Nanobody mutations against the Kingella kingae hydrogen peroxide-inducible genes activator

A glutamate on one of the target's helices anchors the site, with a histidine and a glutamine nearby and a partly greasy, partly acidic surface running on along its own helix. The target is the hydrogen peroxide-inducible genes activator of Kingella kingae, possibly just one domain of it, and the binder is a nanobody.

Target sequence: MDITQLKAFITVAHTQNLTQAAEKLFLSQPAVSAQIKAIENDVGTPLFTRTNNGMQLTRAGEVLLPEAESLLQHKHRLEVFAQTLSEHYVQNIQLGLIHPINSNKVSVLTQHIMQT

Starting nanobody: QVQLVESGGALVQPGGSLRLSCAASGFTVRSSTMRWYRQAPGKEREWVAGMYTARNYKSYEDSVKGRFTISRDDARNTVYLQMNSLKPEDTAVYYCNVQKGRAYWGQGTQVTVSS

Folding the sequences together gives this model.
């Protein structure tokens, strides 16, 4: 079970449509279908039933969806946080907690944060 | 017989608010996954928000997060979409949806956001 499979699962859950999901994911419809089959095999139960009008979540799909979205949300927050590290860390109380023993480092970092 | 009737669409100024209603009959909204979609002129119908049965989980399309809220009134068997901070790109016909062996849609309600 990987991030690509989870993105496919979530997108199909919302659109209820493999073609529309494929367009949103910039994938072919067979590729999206393969991702769905892969995650269903990993979970060990169907997450969708195919209907005449599209894809409907099973009960297992309904239960998995909040957890899958939470995981992707945490991944996004980590990516945003990591980008702030390249901006030479900024404000925040971590300045005071980084080196409570070394007051010189705390003074320099405090001055830098005040400038941002 | 499953039926959905949307209402509450109107013409509003940018930054304004609207609440859409979806009155449901023939099934219980409390035990059903309810979704809102919208369709702008010349575009495909797109998912906007969903209220899912597991833990009453609510999810939103990225462009409406923080501005739109899906909710329901179990006693009235009605689903709502509260839309705040409306933008011209929110202009569309809004549809509610339920899957009960097949997809059911209402007739839609027009929301127009213009200066």
């Amino acid at each position: 079970m990987d991030i690509t499979q989870l993105k496919a699962f979530i997108t199909v859950a919302h659109t209820q449509n493999l073609t529309q999901a494929a367009e949103k994911l910039f994938l072919s419809q067979p590729a999206v279908s393969a991702q769905i089959k892969a995650i269903e095999n990993d979970v060990g139960t169907p997450l969708f039933t195919r209907t005449n009008n599209g894809m409907q979540l099973t009960r297992a799909g309904e239960v998995l969806l909040p957890e899958a979205e939470s995981l992707l949300q945490h991944k996004h927050r980590l990516e945003v946080f990591a980008q702030t590290l390249s901006e030479h860390y900024v404000q925040n109380i971590q300045l005071g907690l980084i080196h409570p023993i070394n007051s010189n480092k705390v003074s320099v970092l405090t001055q830098h944060i005040m400038q941002t | 017989q499953v039926q959905l009737v949307e209402s509450g669409g109107a013409l509003v100024q940018p930054g304004g608010s609207l609440r859409l209603s979806c009155a449901a009959s023939g099934f219980t909204v409390r035990s059903s996954t309810m979704r809102w979609y919208r369709q702008a002129p010349g575009k495909e119908r797109e998912w906007v928000a969903g209220m899912y049965t597991a833990r009453n989980y609510k999810s939103y399309e990225d462009s409406v997060k923080g501005r739109f809220t899906i909710s329901r009134d179990d006693a009235r068997n009605t689903v709502y979409l509260q839309m705040n901070s409306l933008k011209p790109e929110d202009t569309a016909v809004y549809y509610c949806n339920v899957q009960k062996g097949r997809a059911y849609w209402g007739q839609g309600t027009q929301v127009t956001v213009s200066s």

Numbering is sequential along each chain, with no antibody scheme. Nothing here is measured in a lab: structures and outcomes alike are computed predictions.

At the start, the nanobody's CDR1 and CDR2 meet that glutamate, target E62, and CDR2 continues along the helix to E69. Framework residues cover target H14, while side chains from CDR1, CDR3 and the framework converge on target Q16. Every mutation is in the nanobody, and each candidate is built on and compared with the best design so far, the incumbent.

1. N97R replaces a CDR3 asparagine that hydrogen-bonds to target Q16. The variant should, by prediction, bind far less tightly than the incumbent, and it is dropped. No reliable complex emerges. Plausibly a long arginine cannot fit among the side chains already gathered around Q16, particularly with the nanobody's R35 bringing a like charge.

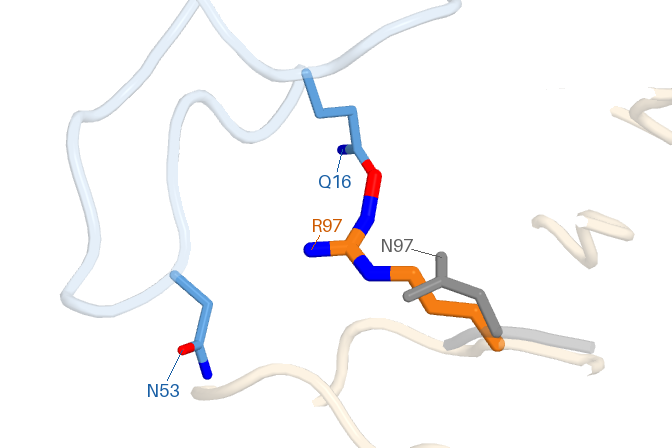
N97R with target Q16 and N53, showing the old side chain in gray, the new one in orange and target residues in blue. Each close-up shows one of several predicted models, with close polar atoms joined by dashes; the text goes by what most predictions agree on, which may be fewer bonds.

2. Y52W and T53D change neighbors in CDR2. The tyrosine hydrogen-bonds to target H14 and lies against H14, L57, E62 and L65; the threonine hydrogen-bonds to target R59 and E62. The computed call is much worse, and both are discarded. The variant has no dependable placement. Either extra ring bulk or a carboxylate beside E62 could be responsible.

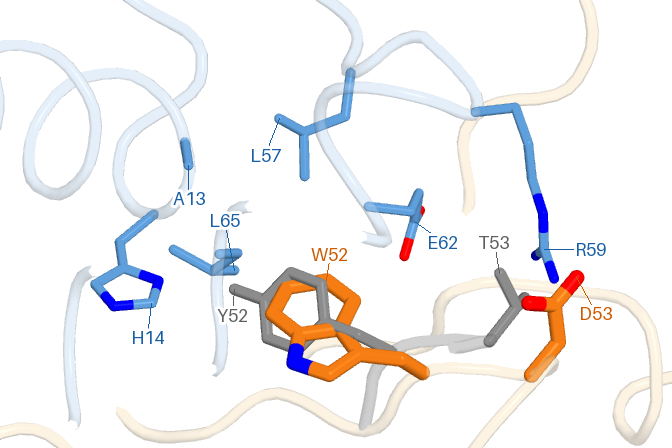
Y52W and T53D laid onto the earlier pose, with target H14, L57, R59, E62 and L65.

3. Y52F removes only the hydroxyl from that tyrosine, which spans target H14 and the E62 helix. This variant is predicted to bind less strongly, so tyrosine stays. Phenylalanine still rests on target L57 and L65 but loses H14 and E62, and nanobody T53 lets go of target R59. I infer that the hydroxyl helps seat the ring, and the loop with it.

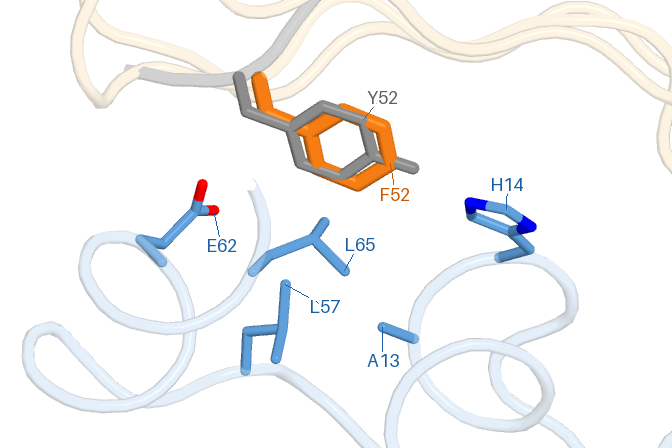
Y52F with target A13, H14, L57, E62 and L65.

4. Q99N and A103G each shorten a CDR3 side chain. The glutamine hydrogen-bonds to target Q16 and leans on Q16 and Q56, while the alanine only grazes target N53. For predicted binding, the pair is beneficial and makes the new incumbent. N99 keeps the bond to Q16 and the packing on Q56, and its backbone now bonds to Q56; G103 stays peripheral. The loop may settle closer to the target's strand, though neither mutation can be credited alone.

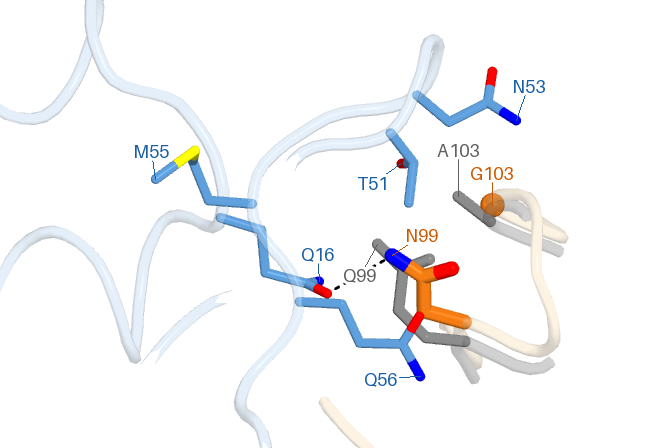
Q99N and A103G with target Q16, T51, N53, M55 and Q56.

5. A54R puts a long, charged side chain in place of a CDR2 alanine that sits against target E62 and V63. The variant is expected to bind far less tightly than the incumbent and is set aside. It cannot be positioned with any certainty. The nearby acids look inviting, but this arrangement of the loop may leave no room for arginine, which also lands next to the nanobody's R55.

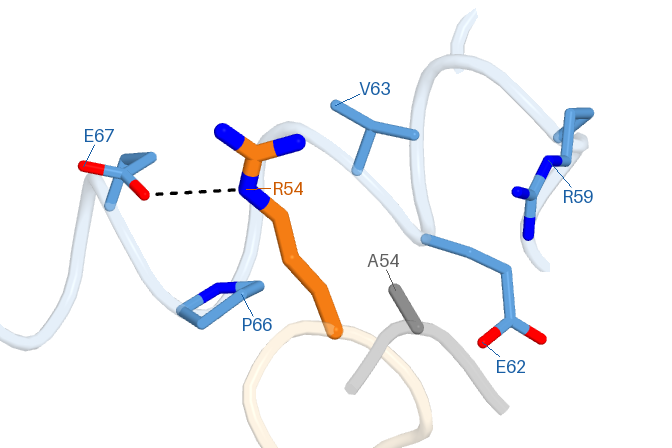
A54R with target R59, E62, V63, P66 and E67.

6. T33W, Y52N, A54H and R55H come together. In CDR1, T33 hydrogen-bonds to target E62; in CDR2, Y52 covers the target's hydrophobic patch, A54 touches target E62 and V63, and R55 forms a salt bridge with target E67. The predicted call is much worse, and the incumbent stands. No convincing binding mode remains, and with so much of the contact surface rewritten, no single cause can be picked out.

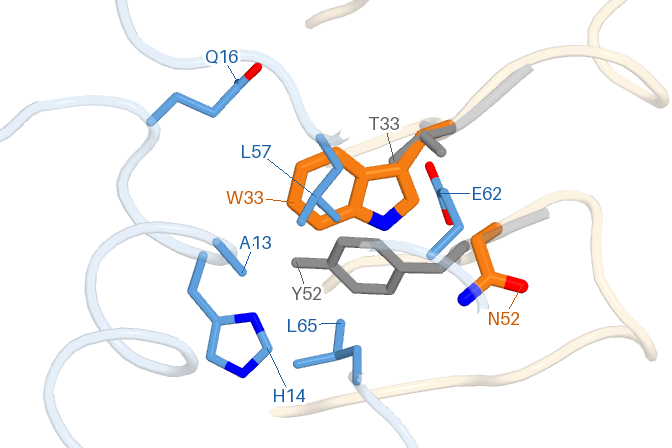
Y52N and T33W laid onto the earlier pose, with target H14, Q16, L57, E62 and L65.

7. R55N exchanges the CDR2 arginine paired with target E67 for a short, neutral amide. In the prediction this variant binds more strongly, and it becomes the incumbent. N55 makes no persistent contact with the target, so the contacts do not explain the gain. An exposed salt bridge can be worth little once water and side-chain flexibility are paid for, and asparagine may suit the turn better.

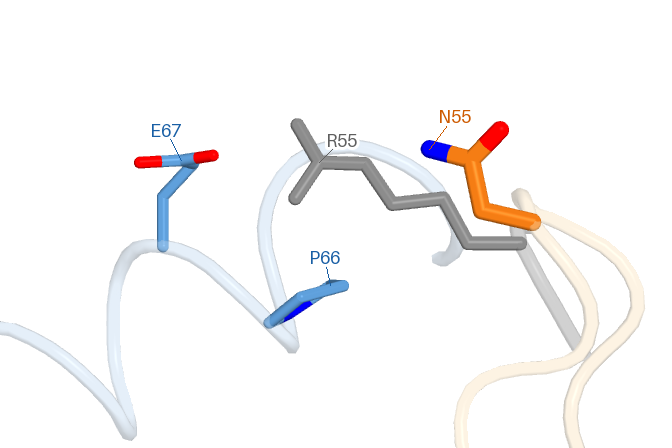
R55N with target P66 and E67.

8. Y52I and Y57F alter CDR2, while R102S and G103E alter CDR3. Y52 lies on target H14, L57, E62 and L65; Y57 lies on target L65, P66 and E69 and hydrogen-bonds to E69. The CDR3 pair only brushes the target around N53. For modelled binding, the set is strongly detrimental and is not kept. The complex is left undefined. Losing the ring at 52 is my first suspect, but these mutations cannot be separated.

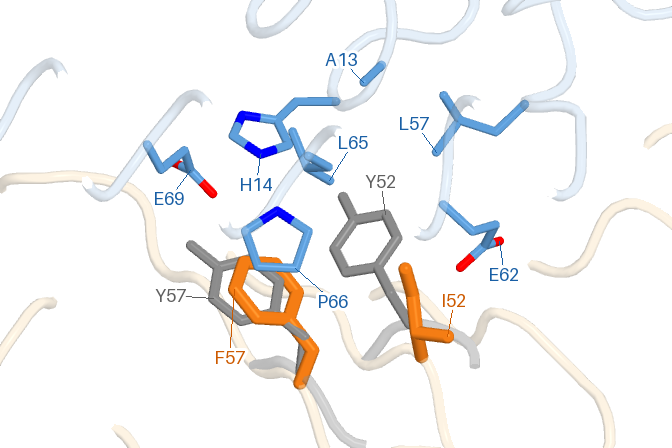
Y52I and Y57F laid onto the earlier pose, with target H14, L57, L65, P66 and E69.

9. T33N, T53P, A54R and R102S span all three CDRs. Both threonines hydrogen-bond to target E62, with T53 also reaching target R59; A54 touches target E62 and V63, and R102 skims target N52 and N53. The variant is predicted to bind more tightly than the incumbent and replaces it. The pose shifts. N33 bonds to both the side chain and backbone of E62, R54 lies on V63, P53 has no lasting contact, and S102 grazes target Q56. Nanobody R35 leaves target A13 and Q16 for a salt bridge with E62, while nanobody Y37 gains packing on target H14, and Y52 on target P66. The arginine that fares badly alone in candidate 5 is thus accommodated, perhaps because the loop sits differently and R55 is gone. Credit belongs to the combination.

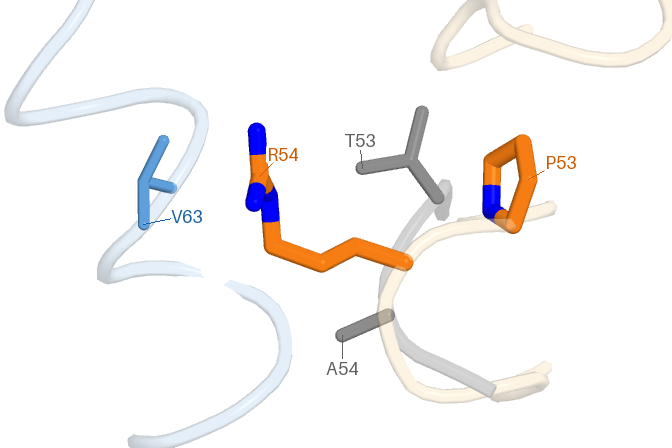
A54R and T53P with target V63, the old binder laid onto the new pose.

10. N55R restores the original arginine where the asparagine now rests on target P66 and hydrogen-bonds to its backbone. The computed call is worse, so asparagine stays. R55 touches target E67 and re-forms the salt bridge, and nanobody Y57 picks up P66, but position 55 gives up its own hold there. Asparagine is preferred in both poses, suggesting that fit in this turn matters more than the charge pair.

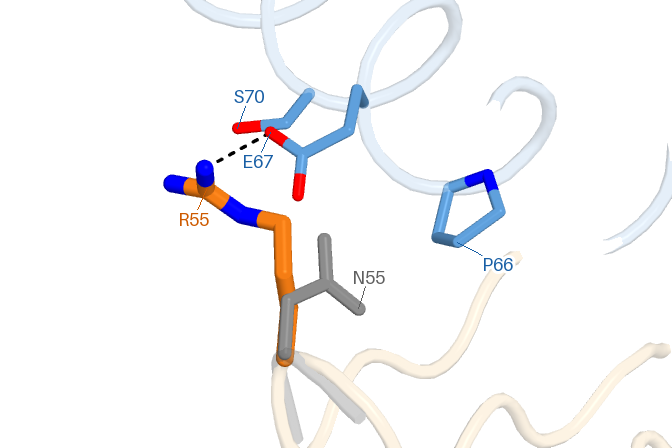
N55R with target P66, E67 and S70.

11. Y57H shrinks a CDR2 ring that now lies along target E69, S70 and Q73 and hydrogen-bonds to Q73. The variant is expected to bind about as strongly, and the incumbent keeps its tyrosine. Histidine rests on target P66, E69 and S70 and bonds to S70. One polar ring apparently substitutes for another here by finding a nearer partner on the helix.

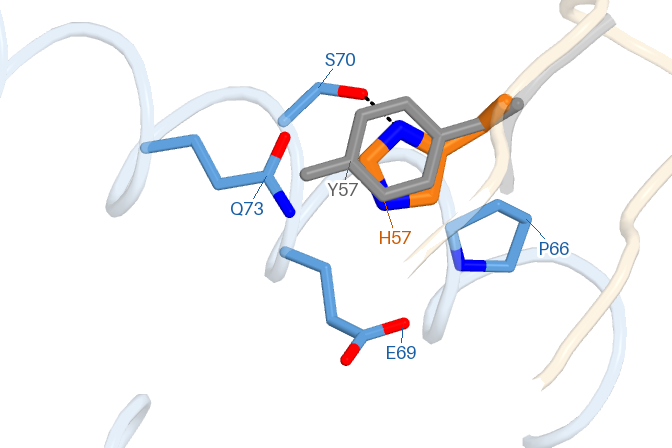
Y57H with target P66, E69, S70 and Q73.

12. N55S shortens the asparagine that holds target P66 through packing and a bond to its backbone. For predicted binding, it is strongly detrimental and is rejected. Serine makes no stable contact, and nanobody R54 comes off target V63. New contacts from nanobody Y52 and Y57 to target E69 do not compensate. Serine is probably too short to stand in for the amide and keep the turn seated.

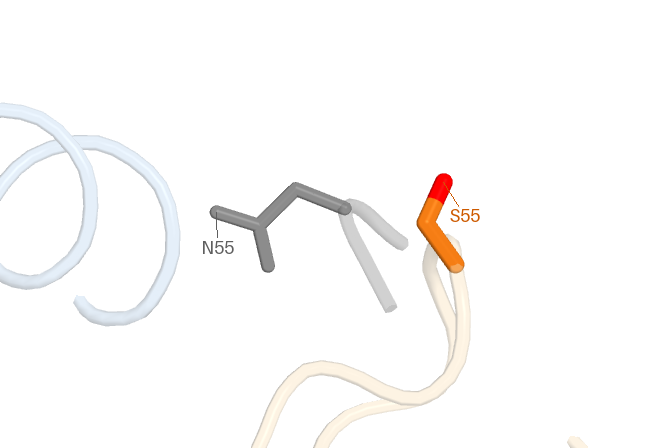
N55S, with the old binder laid onto the new pose and no target residue near enough to draw.

13. R35D, Y52H, Y57F and N97A arrive as a set. R35 in CDR1 pairs with target E62, Y52 covers target L65 and P66, Y57 runs along target E69, S70 and Q73, and N97 only just reaches target Q16. The variant should, by prediction, bind far less tightly, leaving the incumbent unchanged. No trustworthy arrangement is found. Facing E62 with another acid is an obvious liability, though it is not tested alone.

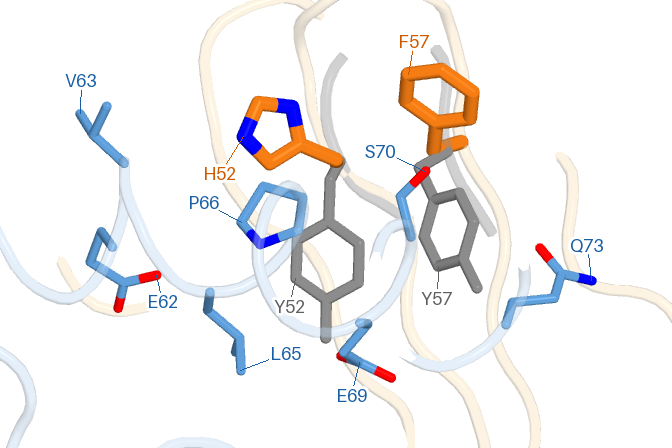
Y57F and Y52H laid onto the earlier pose, with target E62, L65, P66, E69, S70 and Q73.

14. Y52K swaps the ring on target L65 and P66 for a flexible, positively charged chain. The predicted call is much worse, and tyrosine remains. The nanobody no longer settles into a clear position. Despite the surrounding glutamates, this spot is hydrophobic, and lysine presumably cannot supply the flat surface it needs.

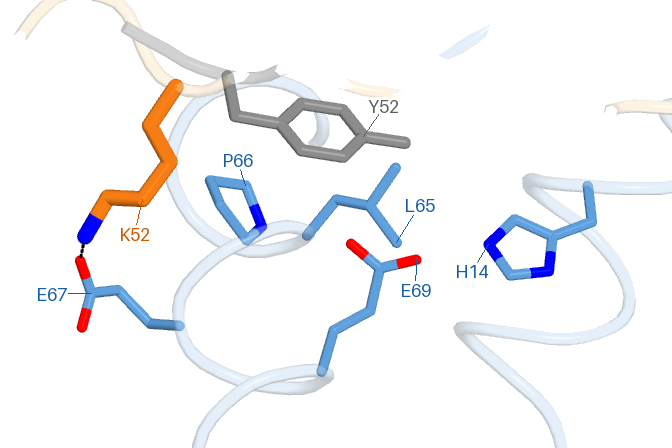
Y52K with target H14, L65, P66, E67 and E69.

15. S32Y enlarges a CDR1 serine that has no regular contact with the target. The variant is modelled as binding more strongly and takes over as incumbent. Y32 also stays off the target, but nanobody Y52 gains packing on target E69. The benefit looks indirect, perhaps through support of the neighboring loops; the contacts do not establish how.

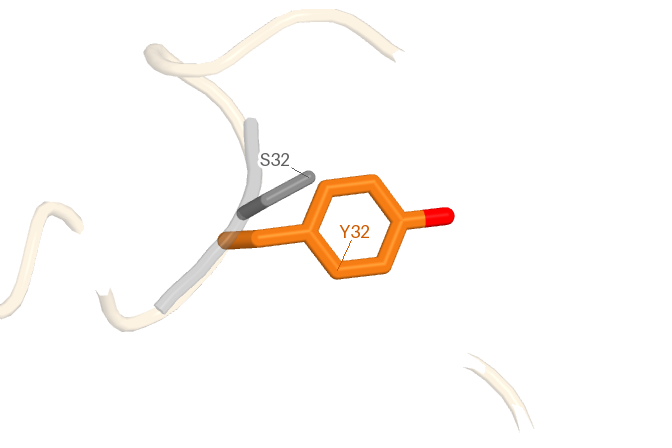
S32Y, with no target residue close enough to draw.

16. R54E and S102V change CDR2 and CDR3. The arginine lies on target V63 and by now forms a salt bridge with target E67, while the serine grazes target Q56. For computed binding, the pair is strongly detrimental and is discarded. E54 holds no contact, and nanobody N55 loses target P66; V102 remains as marginal as serine. Repulsion from E67 is the likelier cause, although it is not isolated.

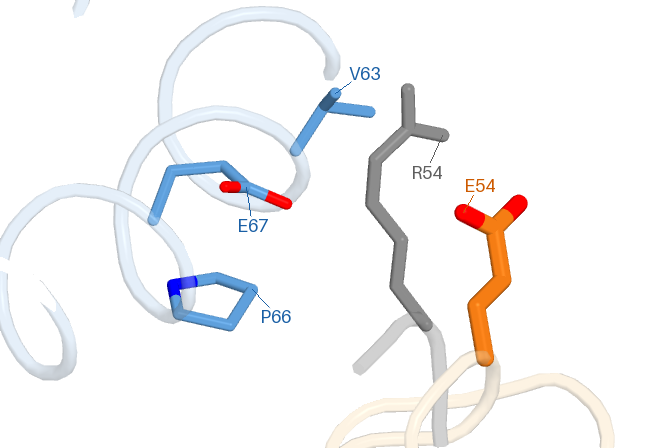
R54E with target V63, P66 and E67.

17. Y52W and R54N both fall in CDR2. Y52 covers target L65, P66 and E69 and hydrogen-bonds to E69, and R54 engages target V63 and E67. The variant is expected to bind far less tightly than the incumbent, which stays. Tryptophan keeps L65 and P66 but loses E69, and N54 falls out of contact. Nanobody N55 again releases P66, and N99 loses its bond to target Q56. The parallel with candidate 16 suggests that R54 helps hold its neighbor in place, though tryptophan may share the blame.

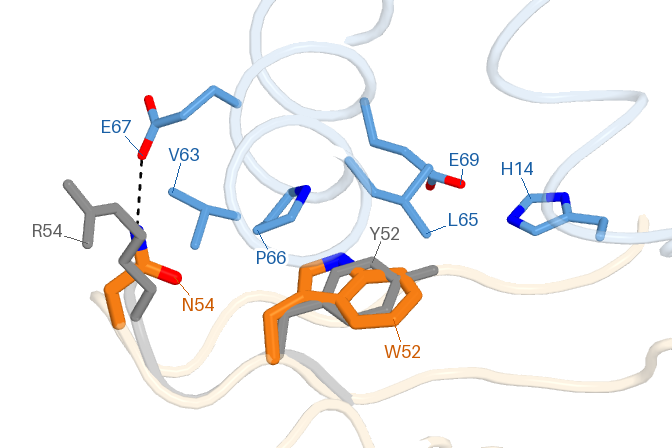
Y52W and R54N with target H14, V63, L65, P66, E67 and E69.

18. Y52K, N55D, N99S and G103W alter both CDR2 and CDR3. Y52 and N55 grip the target helix around P66; N99 hydrogen-bonds to target Q56, E62 and the L57 backbone; G103 lightly touches Q56. The computed call is much worse, and none is retained. No credible complex forms. Y52K already fares badly alone and could be sufficient, so this says little about the others.

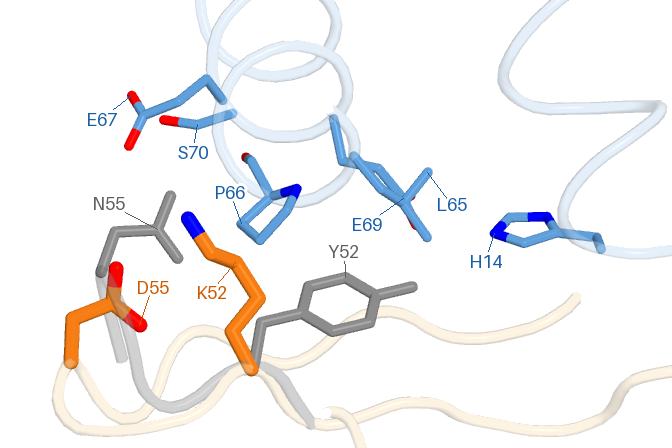
Y52K and N55D laid onto the earlier pose, with target H14, L65, P66, E67, E69 and S70.

19. G103R adds a long side chain to the CDR3 glycine at the edge of target Q56. The variant is predicted to bind much less strongly, and glycine stays. R103 hydrogen-bonds to target Q16 and lies against Q16 and Q56, yet nanobody R54 loses its salt bridge with target E67. The new contacts may come at the cost of how the rest of the nanobody sits.

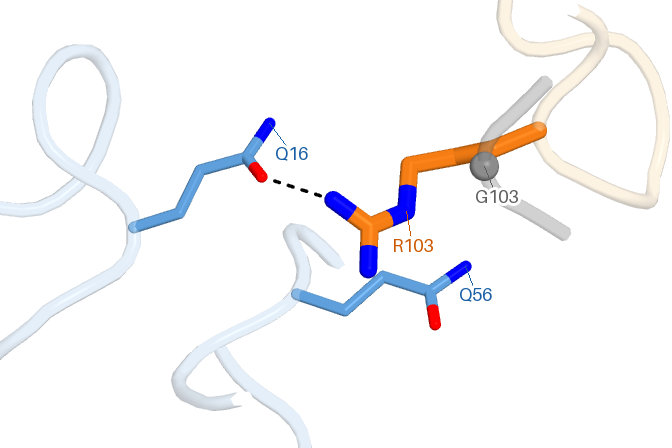
G103R with target Q16 and Q56.

The best design overall is candidate 15, carrying S32Y, T33N, T53P, A54R, R55N, Q99N, R102S and A103G. It is predicted to bind far better than the starting nanobody, with a confidently modelled interface.

Final nanobody: QVQLVESGGALVQPGGSLRLSCAASGFTVRSYNMRWYRQAPGKEREWVAGMYPRNNYKSYEDSVKGRFTISRDDARNTVYLQMNSLKPEDTAVYYCNVNKGSGYWGQGTQVTVSS

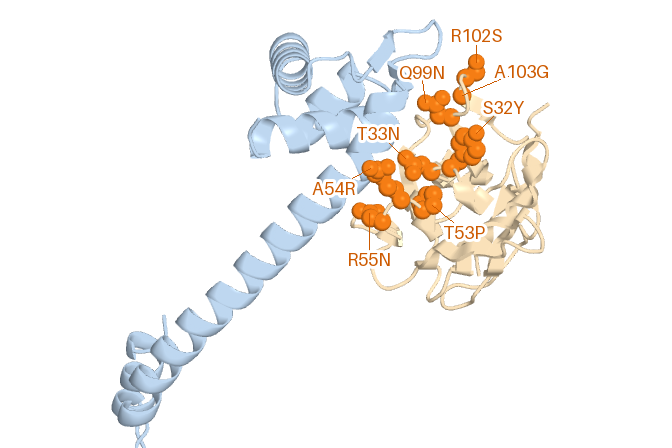
The final complex, with the target pale blue, the binder pale orange and the side chains that differ from the start as orange spheres.

What the predictions favor is a nanobody that surrounds target E62 with hydrogen-bond donors and positive charge, here N33, R35 and N99, with N99 also tying CDR3 to the target's strand at Q56 and L57. Along the target helix they favor a tyrosine at nanobody position 52, its ring on L65 and P66 and its hydroxyl available to E69. In the final pose, arginine suits position 54, lying across target V63 to reach E67, and asparagine suits 55, against target P66. Position 57 accepts either tyrosine or histidine, and tyrosine at 32 seems to help from outside the interface. The framework completes the surface, untested by mutation: Y37 and W47 on target H14, and Y37 and E44 bonding to target Q16 and Q20 respectively.

The predictions argue against replacing Y52, against arginine or serine at 55, and against arginine at 97 or 103 in CDR3. Acids at 35 or 54, facing the target's glutamates, also look unfavorable, though they appear only in combinations. Nor does an acidic site welcome positive charge everywhere: arginine is favored only where the pose seems to give it room.